Engineer: The target is a DUF1697 domain-containing protein from a Pyrinomonadaceae bacterium.

Target sequence: MSKSTKTLERKVESLLQETFGYRVATFIRSTSEVANIAEYKPFDDSELDADGNVLYIAFTADEPSTESKRMLLTFITEVDDFKVYGREVYWLSRKNISESKFSGAQLERILRMPATIRNANTVKRIAFKYALFADKNTSH

Starting minibinder: MDLFEEIFEFFEDELEPFGFSKKEFRKIFKKLIKKLKKLLKKYGKPVIAFPNPSPKNPASYFVQMLMDLINFYRP

The two are predicted to dock like this:
């Protein structure tokens, strides 16, 4: 049996479709990938730590094309900023300036591929939990 | 505090049109969690799944919330 992440993604998607009656695209990362994603600093600490700023991480199935990356950068404003690295898009929203007019749907249109978005703090909590689990991997 | 109860209460109005009672949905929820844990463990490497909800199907956000909770509470 193949153990590729694509095969696992399809099995999870099939199970969700069987259970709820609709397709839910699903993206798989290893726990080591999630740890690296959580530790990556796409923006300076002053930006990441500023009150009112929110970092979002978008997961994609494949690295965005060069054209999609270039197009995304044209959407940078004083409120929303972006960095692309690997199969992730890092979206900084500076909510103290104003309400963002950018969205996950717009991100998907620019990338021409599905993307699922999480608050970076959620990703960091997941990464931290699995780092603790790895340290206590012997269950005694 | 039961995580199923928190999720069900949050989405109760959106779930009722699907014709599930709370008891039936609880059974489906437990079965889904068990199958998901088995699939992810069978892969042979520890992995995290990130479902992508669709605005065109509001119930898909329930699936996102469910999977995120599984990621947080999976041993």
């Amino acid at each position: 049996m193949s153990k590729s992440t694509k095969t696992l993604e399809r099995k999870v998607e099939s199970l969700l479709q069987e259970t709820f009656g609709y397709r839910v695209a699903t993206f798989i990362r290893s726990t080591s990938e999630v740890a690296n994603i959580a530790e990556y600093k796409p923006f300076d600490d002053s930006e990441l730590d500023a009150d009112g700023n929110v970092l979002y991480i978008a997961f994609t199935a494949d690295e965005p094309s060069t054209e999609s990356k270039r197009m995304l950068l044209t959407f940078i404003t004083e409120v929303d900023d972006f960095k692309v690295y690997g199969r992730e898009v890092y979206w900084l929203s500076r909510k103290n300036i104003s309400e963002s007019k950018f969205s996950g749907a717009q991100l998907e249109r620019i990338l021409r591929m599905p993307a699922t978005i999480r608050n970076a703090n959620t990703v960091k909590r997941i990464a931290f939990k699995y780092a603790l689990f790895a340290d206590k991997n012997t269950s005694h | 505090m039961d995580l199923f109860e928190e999720i069900f209460e949050f989405f109760e109005d959106e779930l009722e049109p699907f014709g599930f009672s709370k008891k039936e949905f609880r059974k489906i929820f437990k079965k889904l969690i068990k199958k998901l844990k088995k699939l992810l463990k069978k892969y042979g490497k520890p992995v995290i799944a990130f479902p992508n909800p669709s605005p065109k199907n509001p119930a898909s956000y329930f699936v996102q919330m469910l999977m995120d909770l599984i990621n947080f509470y999976r041993p």

Analyst: Every structure and effect described here comes from a computed model of the interface, not from measurement.

Engineer: What do the binder swaps V47S, N52R and R74L do?

Analyst: Val47 rests on target Ile28, Arg29 and Ser30, while Asn52 and Arg74 hydrogen-bond to target Glu108 and Tyr130, respectively. The variant ranks about the same, so the start remains the working design. Arg52 forms a salt bridge with Glu108, perhaps offsetting the contacts that fade at the other two positions.

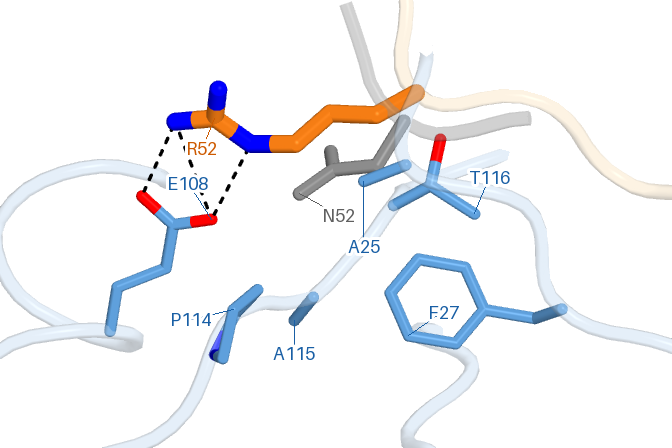
N52R near target Ala25 and Glu108, with the old side chain gray, the new one orange and target residues blue. Throughout, dashed lines are the polar contacts of just the one model drawn; the text goes by what most predictions agree on, which may be fewer bonds.

Engineer: What about A59L?

Analyst: Ala59, in the binder's third helix, touches target Tyr22. The modelled interface improves, and the swap is kept. Leu59 lies against target Phe20 instead, suggesting that a longer nonpolar side chain reaches this aromatic patch better.

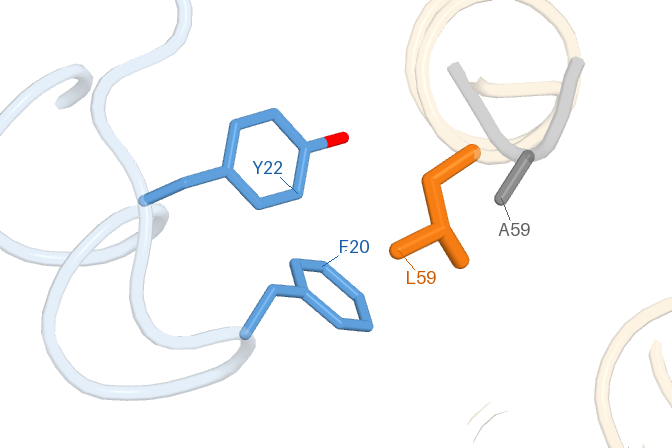
A59L beside target Phe20 and Tyr22, with the old binder laid onto the new pose.

Engineer: And V47S, I48A and F72L together?

Analyst: Val47 meets target Ile28, and Phe72 meets target Lys129. Ile48 pairs its backbone with target Arg29 and nestles among Thr31, Val34, Ile126 and Tyr130. This variant ranks far lower, with no reliable placement. Trimming two neighboring strand residues may remove important packing, though no single swap can be blamed.

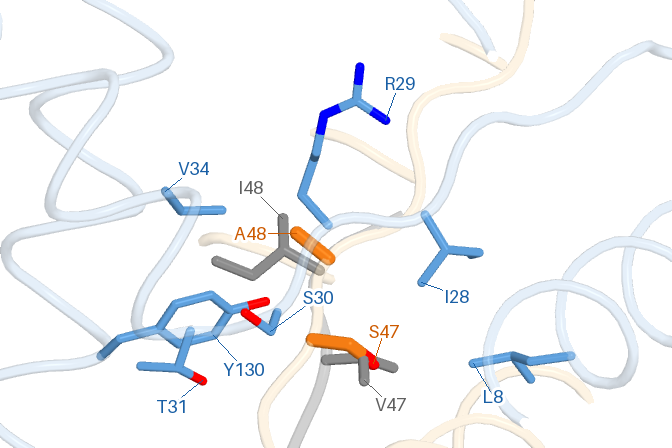
I48A and V47S near target Ile28, Thr31, Val34 and Tyr130.

Engineer: What does V47S do alone?

Analyst: It replaces the valine lying against target Ile28, and predicted affinity is lower. Ser47 only grazes the target strand, probably because serine is too small and polar to cover it. The drop is smaller than the preceding one, so this swap does not explain that whole loss.

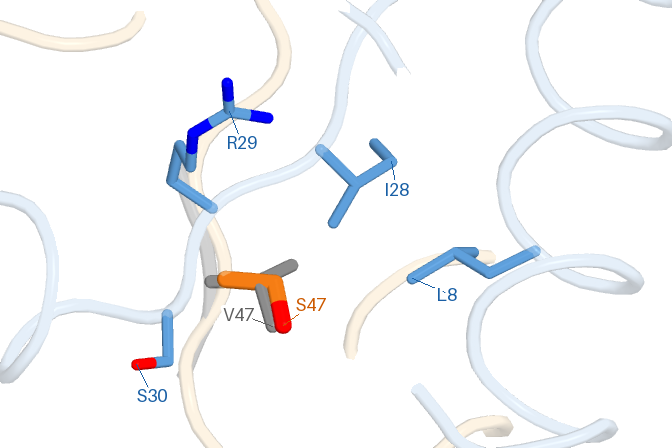
V47S beside target Leu8, Ile28, Arg29 and Ser30.

Engineer: How do I28L, V63I and F72L fare?

Analyst: Binder Ile28 skims target Thr19, Val63 contacts target Leu16 and Phe20, and Phe72 meets target Lys129. The ranking hardly moves, and none is kept. Leu28 settles on Thr19, Ile63 on target Phe20, Tyr22 and Val24, and Leu72 on target Arg125 and Ile126. These conservative swaps seem to trade comparable contacts.

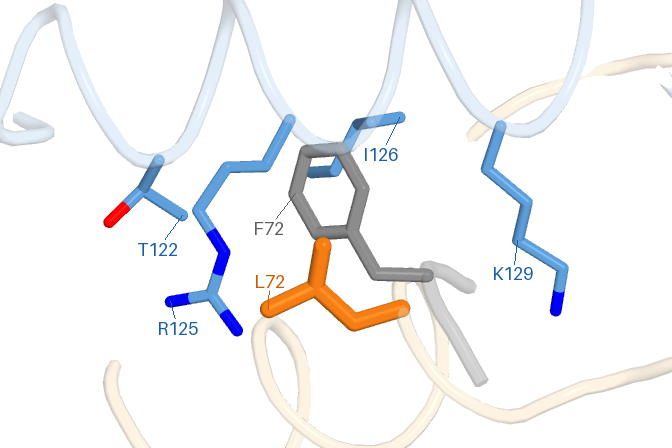
F72L near target Arg125, Ile126 and Lys129, with the old binder laid onto the new pose.

Engineer: What about F25M, S60P and M67F?

Analyst: Binder Phe25 has no lasting target contact, while Ser60 and Met67 just brush target Tyr22 and Val12, respectively. Predicted affinity is essentially unchanged, so the working design stands. Phe67 packs against Val12, but Met25 and Pro60 make no steady contact. These positions may contribute little.

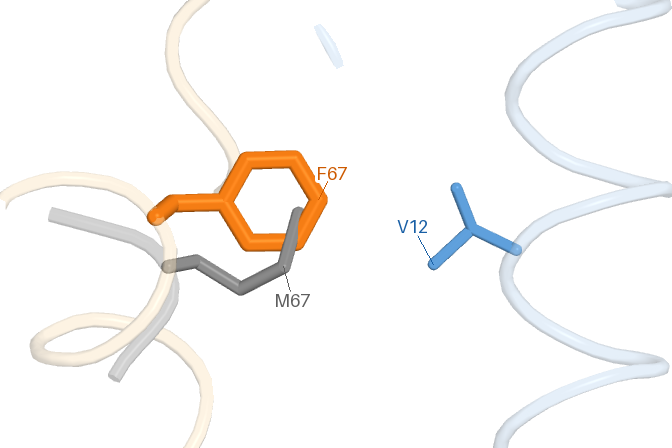
M67F beside target Val12.

Engineer: And L32Q?

Analyst: Leu32, in the binder's second helix, covers target Leu15, Leu16, Thr19 and Phe20. The calculation has no clear preference, and leucine stays. Gln32 still touches Leu15 and Thr19, and its hydrogen bond to the threonine may compensate for lost packing.

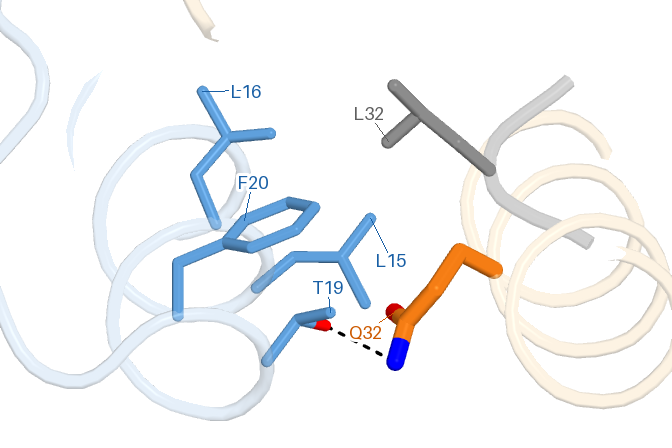
L32Q among target Leu15, Leu16, Thr19 and Phe20.

Engineer: What happens with F50E, N57R and F72R?

Analyst: Phe50 sits in a pocket of target Arg29, Val34, Phe59 and Arg118; Asn57 touches target Tyr22, and Phe72 target Lys129. The calculation strongly disfavors the variant and finds no dependable binding position. Burying a charge in place of the Phe50 ring is a plausible cause, though the arginines could contribute.

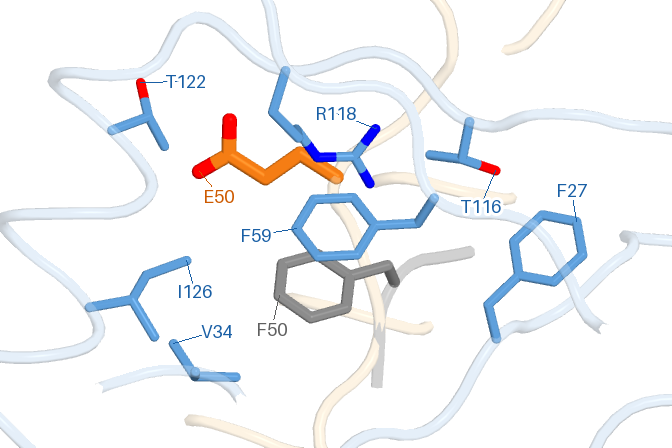
F50E near target Val34, Phe59 and Arg118, with the variant laid onto the earlier design's pose.

Engineer: How about L39F, V47L and V63L?

Analyst: Leu39 fits against target Leu8, Lys11 and Val12, Val47 against target Ile28, and Val63 against target Leu16 and Phe20. Binding is predicted to be much weaker, and the arrangement is too uncertain to read contacts from. All three side chains stay nonpolar but grow, so crowding is possible.

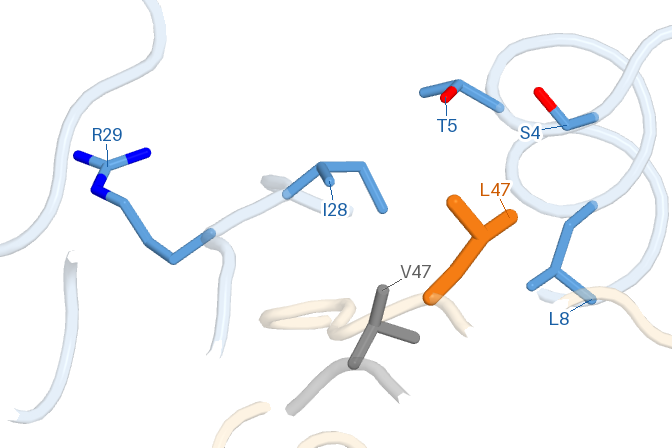
V47L near target Leu8, Ile28 and Arg29.

Engineer: And I28S, L39P and F72Q?

Analyst: Binder Ile28 grazes target Thr19, Leu39 spans target Leu8, Lys11 and Val12, and Phe72 touches target Lys129. The modelled interface deteriorates. Ser28 reaches target Phe20, but Pro39 keeps only Lys11, and Gln72 merely skims target Phe133. Proline may also distort the binder's second helix.

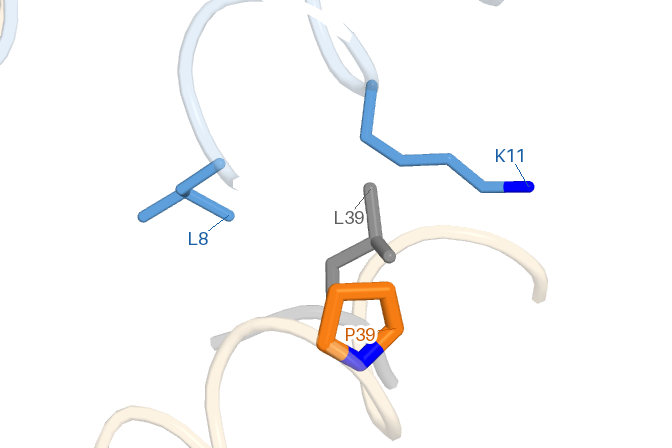
L39P beside target Leu8 and Lys11, with the old binder laid onto the new pose.

Engineer: What do Y43H, P51A and P53A give?

Analyst: Tyr43 lies on target Ser4, Thr5 and Leu8, the Pro51 backbone hydrogen-bonds to target Arg118, and Pro53 brushes target Thr116. The variant ranks higher and becomes the working design. His43 retains Ser4 and Leu8, Ala53 changes little, and the Ala51 backbone bonds to both Thr116 and Arg118. Removing prolines may let the strand settle, but the swaps are not tested separately.

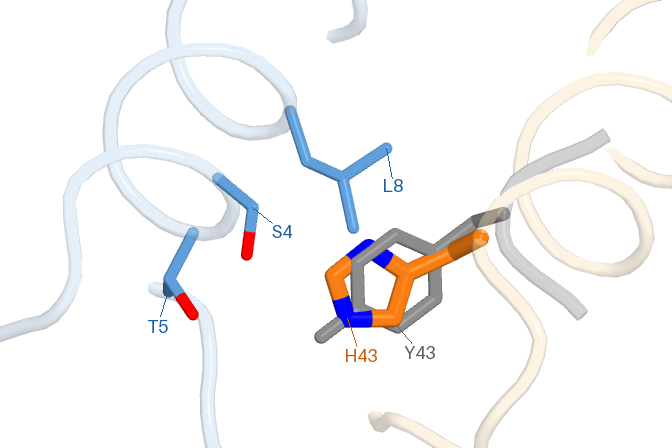
Y43H beside target Ser4, Thr5 and Leu8.

Engineer: What about F72L by itself?

Analyst: Phe72 now leans on target Arg125 and Lys129. The variant ranks about level and is not adopted. Leu72 contacts target Arg125 and Ile126, apparently an even exchange of packing along that helix.

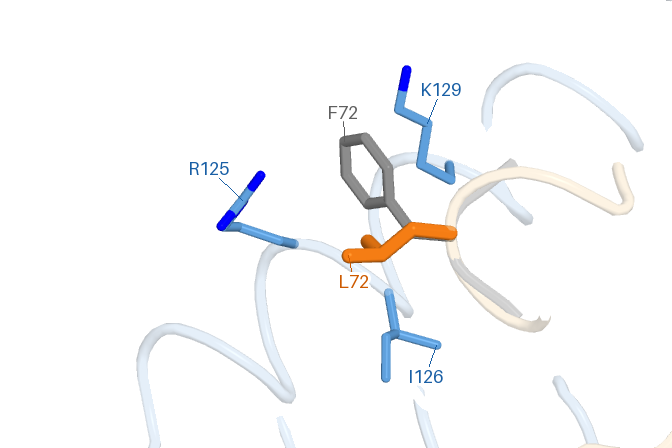
F72L beside target Arg125, Ile126 and Lys129.

Engineer: And F50V?

Analyst: Phe50 pairs its backbone with target Phe27 and sets its ring among Arg29, Val34, Phe59 and Arg118. Predicted affinity is far lower. Val50 preserves the pairing, but its side chain meets only target Thr116. Valine is probably too short to fill the pocket, however well it suits a strand.

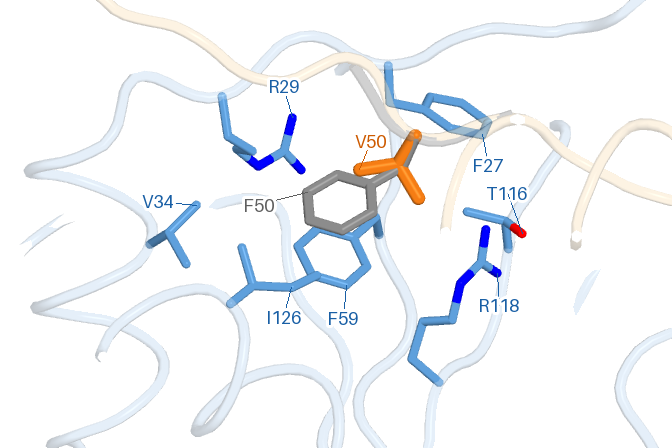
F50V among target Phe27, Val34, Phe59, Thr116 and Arg118.

Engineer: How does F50D compare with the working design?

Analyst: It takes the same ring out of the same pocket and ranks far lower, with no trustworthy placement. Despite the nearby target arginines, a negative charge appears to be no substitute for a large nonpolar surface.

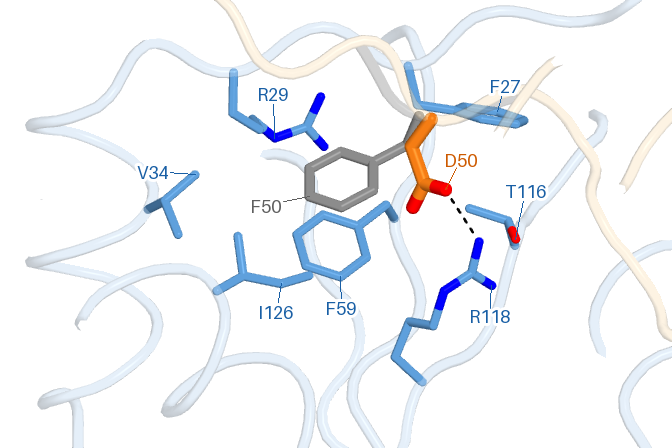
F50D among target Arg29, Val34, Phe59 and Arg118.

Engineer: What about L39E, V47A and M67R?

Analyst: Leu39 contacts target Leu8, Lys11 and Val12, Val47 lies along target Ile28 to Ser30, and Met67 grazes target Leu16. This combination is heavily disfavored by the calculation, and no convincing complex emerges. Two charges near nonpolar surfaces and a shortened strand residue could each contribute.

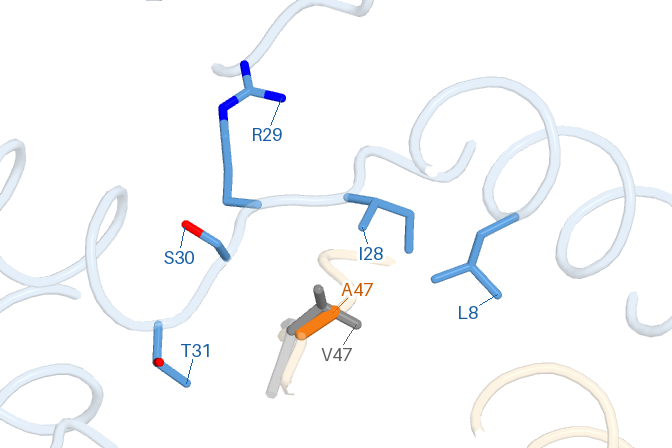
V47A near target Ile28, Arg29 and Ser30.

Engineer: And K35G, L39F and F72T?

Analyst: Lys35 rests on target Leu15, Leu39 on target Leu8, Lys11 and Val12, and Phe72 on target Arg125 and Lys129. The modelled interface deteriorates sharply. Gly35 nearly loses Leu15, and Thr72 has only a backbone hydrogen bond to Lys129. Phe39 keeps leucine's partners, but binder Leu36, Leu40 and His43 each lose a contact, so glycine's flexibility or the ring's bulk may unsettle that helix.

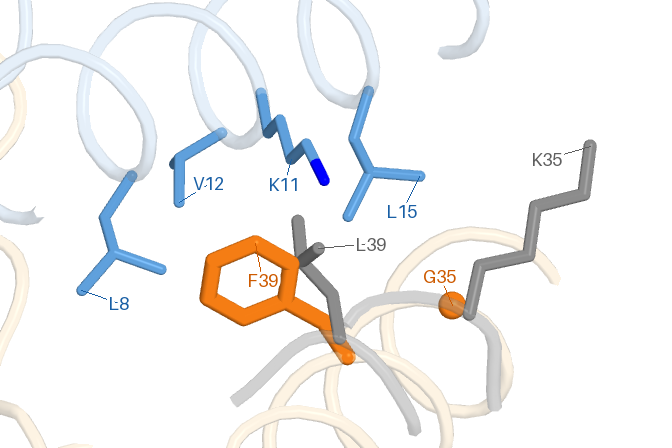
L39F and K35G along target Leu8, Lys11, Val12 and Leu15.

Engineer: How do A49V, N52R and P75N fare?

Analyst: Ala49 skims target Thr26 to Ile28, Asn52 pairs with target Ala25 and hydrogen-bonds to Glu108 and Thr116, and Pro75 touches target Lys129, Tyr130 and Phe133. The variant is predicted to bind more tightly, and all three swaps carry forward. Val49 packs against Thr26 and Ile28, Arg52 forms a salt bridge with Glu108, and Asn75 makes little contact. Strand packing and charge pairing may both help, though N52R also appears in the first variant, which ranks level.

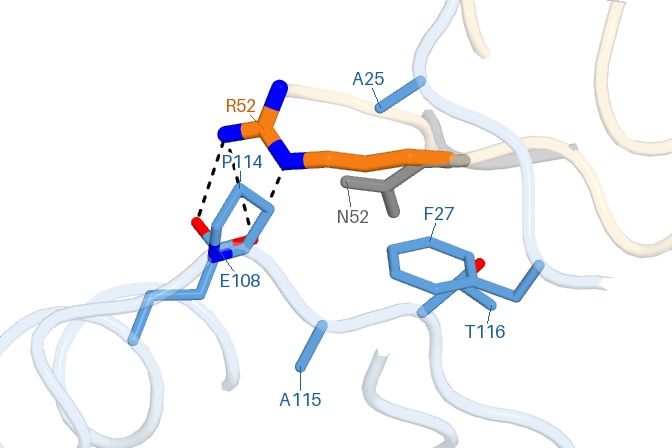
N52R near target Ala25, Glu108 and Thr116.

Engineer: What about K35H, F62Y and F72L?

Analyst: Lys35 touches target Leu15 and forms a salt bridge with Glu18, Phe62 meets target Phe20, and Phe72 leans on target Arg125. The calculation favors this variant, making it the working design. His35 keeps Leu15, Tyr62 has no steady contact, and both Leu72 and binder Phe50 gain target Ile126. F72L alone makes those same gains earlier without ranking higher, so the contacts do not clearly explain the result.

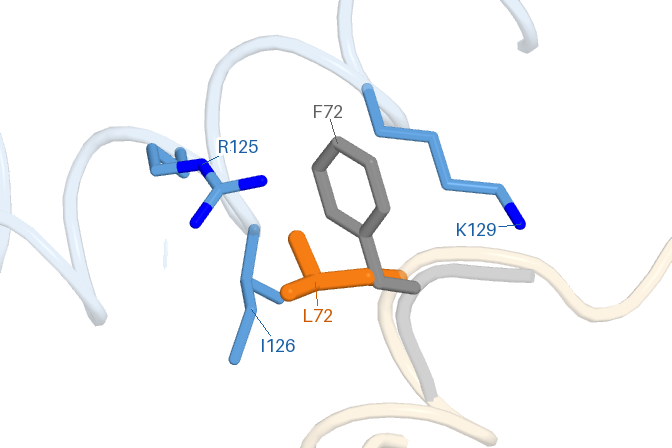
F72L near target Arg125, Ile126 and Lys129.

Engineer: And L32K, K42M and L72I?

Analyst: Leu32 covers target Leu15 and Phe20, Lys42 has no stable target contact, and Leu72 meets target Arg125 and Ile126. Predicted affinity is lower, so the swaps are dropped. Lys32 gains a salt bridge with target Glu18 but leaves Phe20, Ile72 loses Ile126, and Met42 stays uninvolved. The lost nonpolar packing may outweigh the new charge pair.

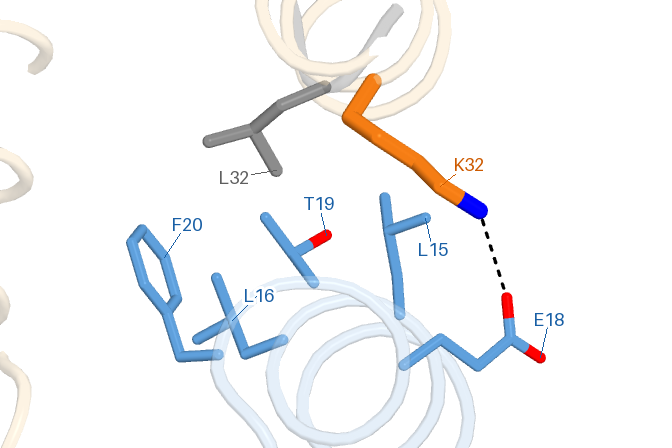
L32K beside target Leu15, Glu18, Thr19 and Phe20.

Engineer: Which design comes out best overall?

Analyst: The one carrying K35H, Y43H, A49V, P51A, N52R, P53A, A59L, F62Y, F72L and P75N. It ranks far higher than the start, and its interface is predicted with confidence.

Final sequence: MDLFEEIFEFFEDELEPFGFSKKEFRKIFKKLIKHLKKLLKKHGKPVIVFARASPKNPLSYYVQMLMDLINLYRN

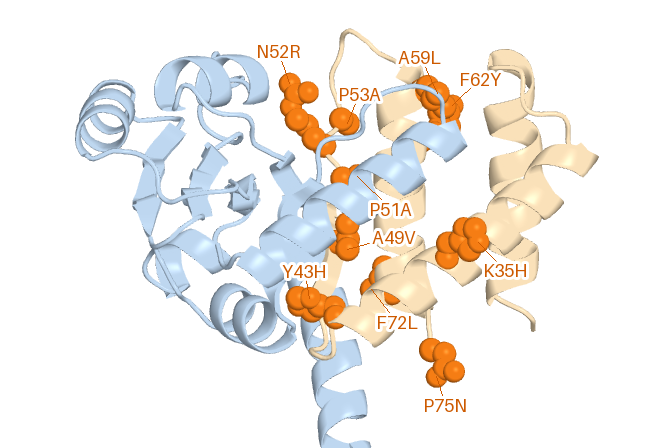
The whole final complex, with the target pale blue, the binder pale orange and side chains that differ from the start as orange spheres.

Engineer: What does this target want from a binder?

Analyst: The predictions favor a binder strand that pairs, backbone to backbone, along target Ala25 to Thr31. Its clearest requirement is a large nonpolar ring at position 50, filling the pocket by target Val34, Phe59 and Arg118. Valine is preferred to serine at 47. Evidence from grouped swaps also supports binder Ile48, Val49, alanines at 51 and 53, and Arg52 facing target Glu108.

On the binder's helices, the predictions favor medium-sized nonpolar side chains: Leu39 against target Lys11 and Val12, Leu59 and Val63 at the patch around target Phe20 and Tyr22, and leucine or phenylalanine at 72 beside target Arg125. They argue against a small or acidic residue at 50 and, less directly, against trimming 48, putting glycine at 35, or placing proline, a charge or extra bulk at 39.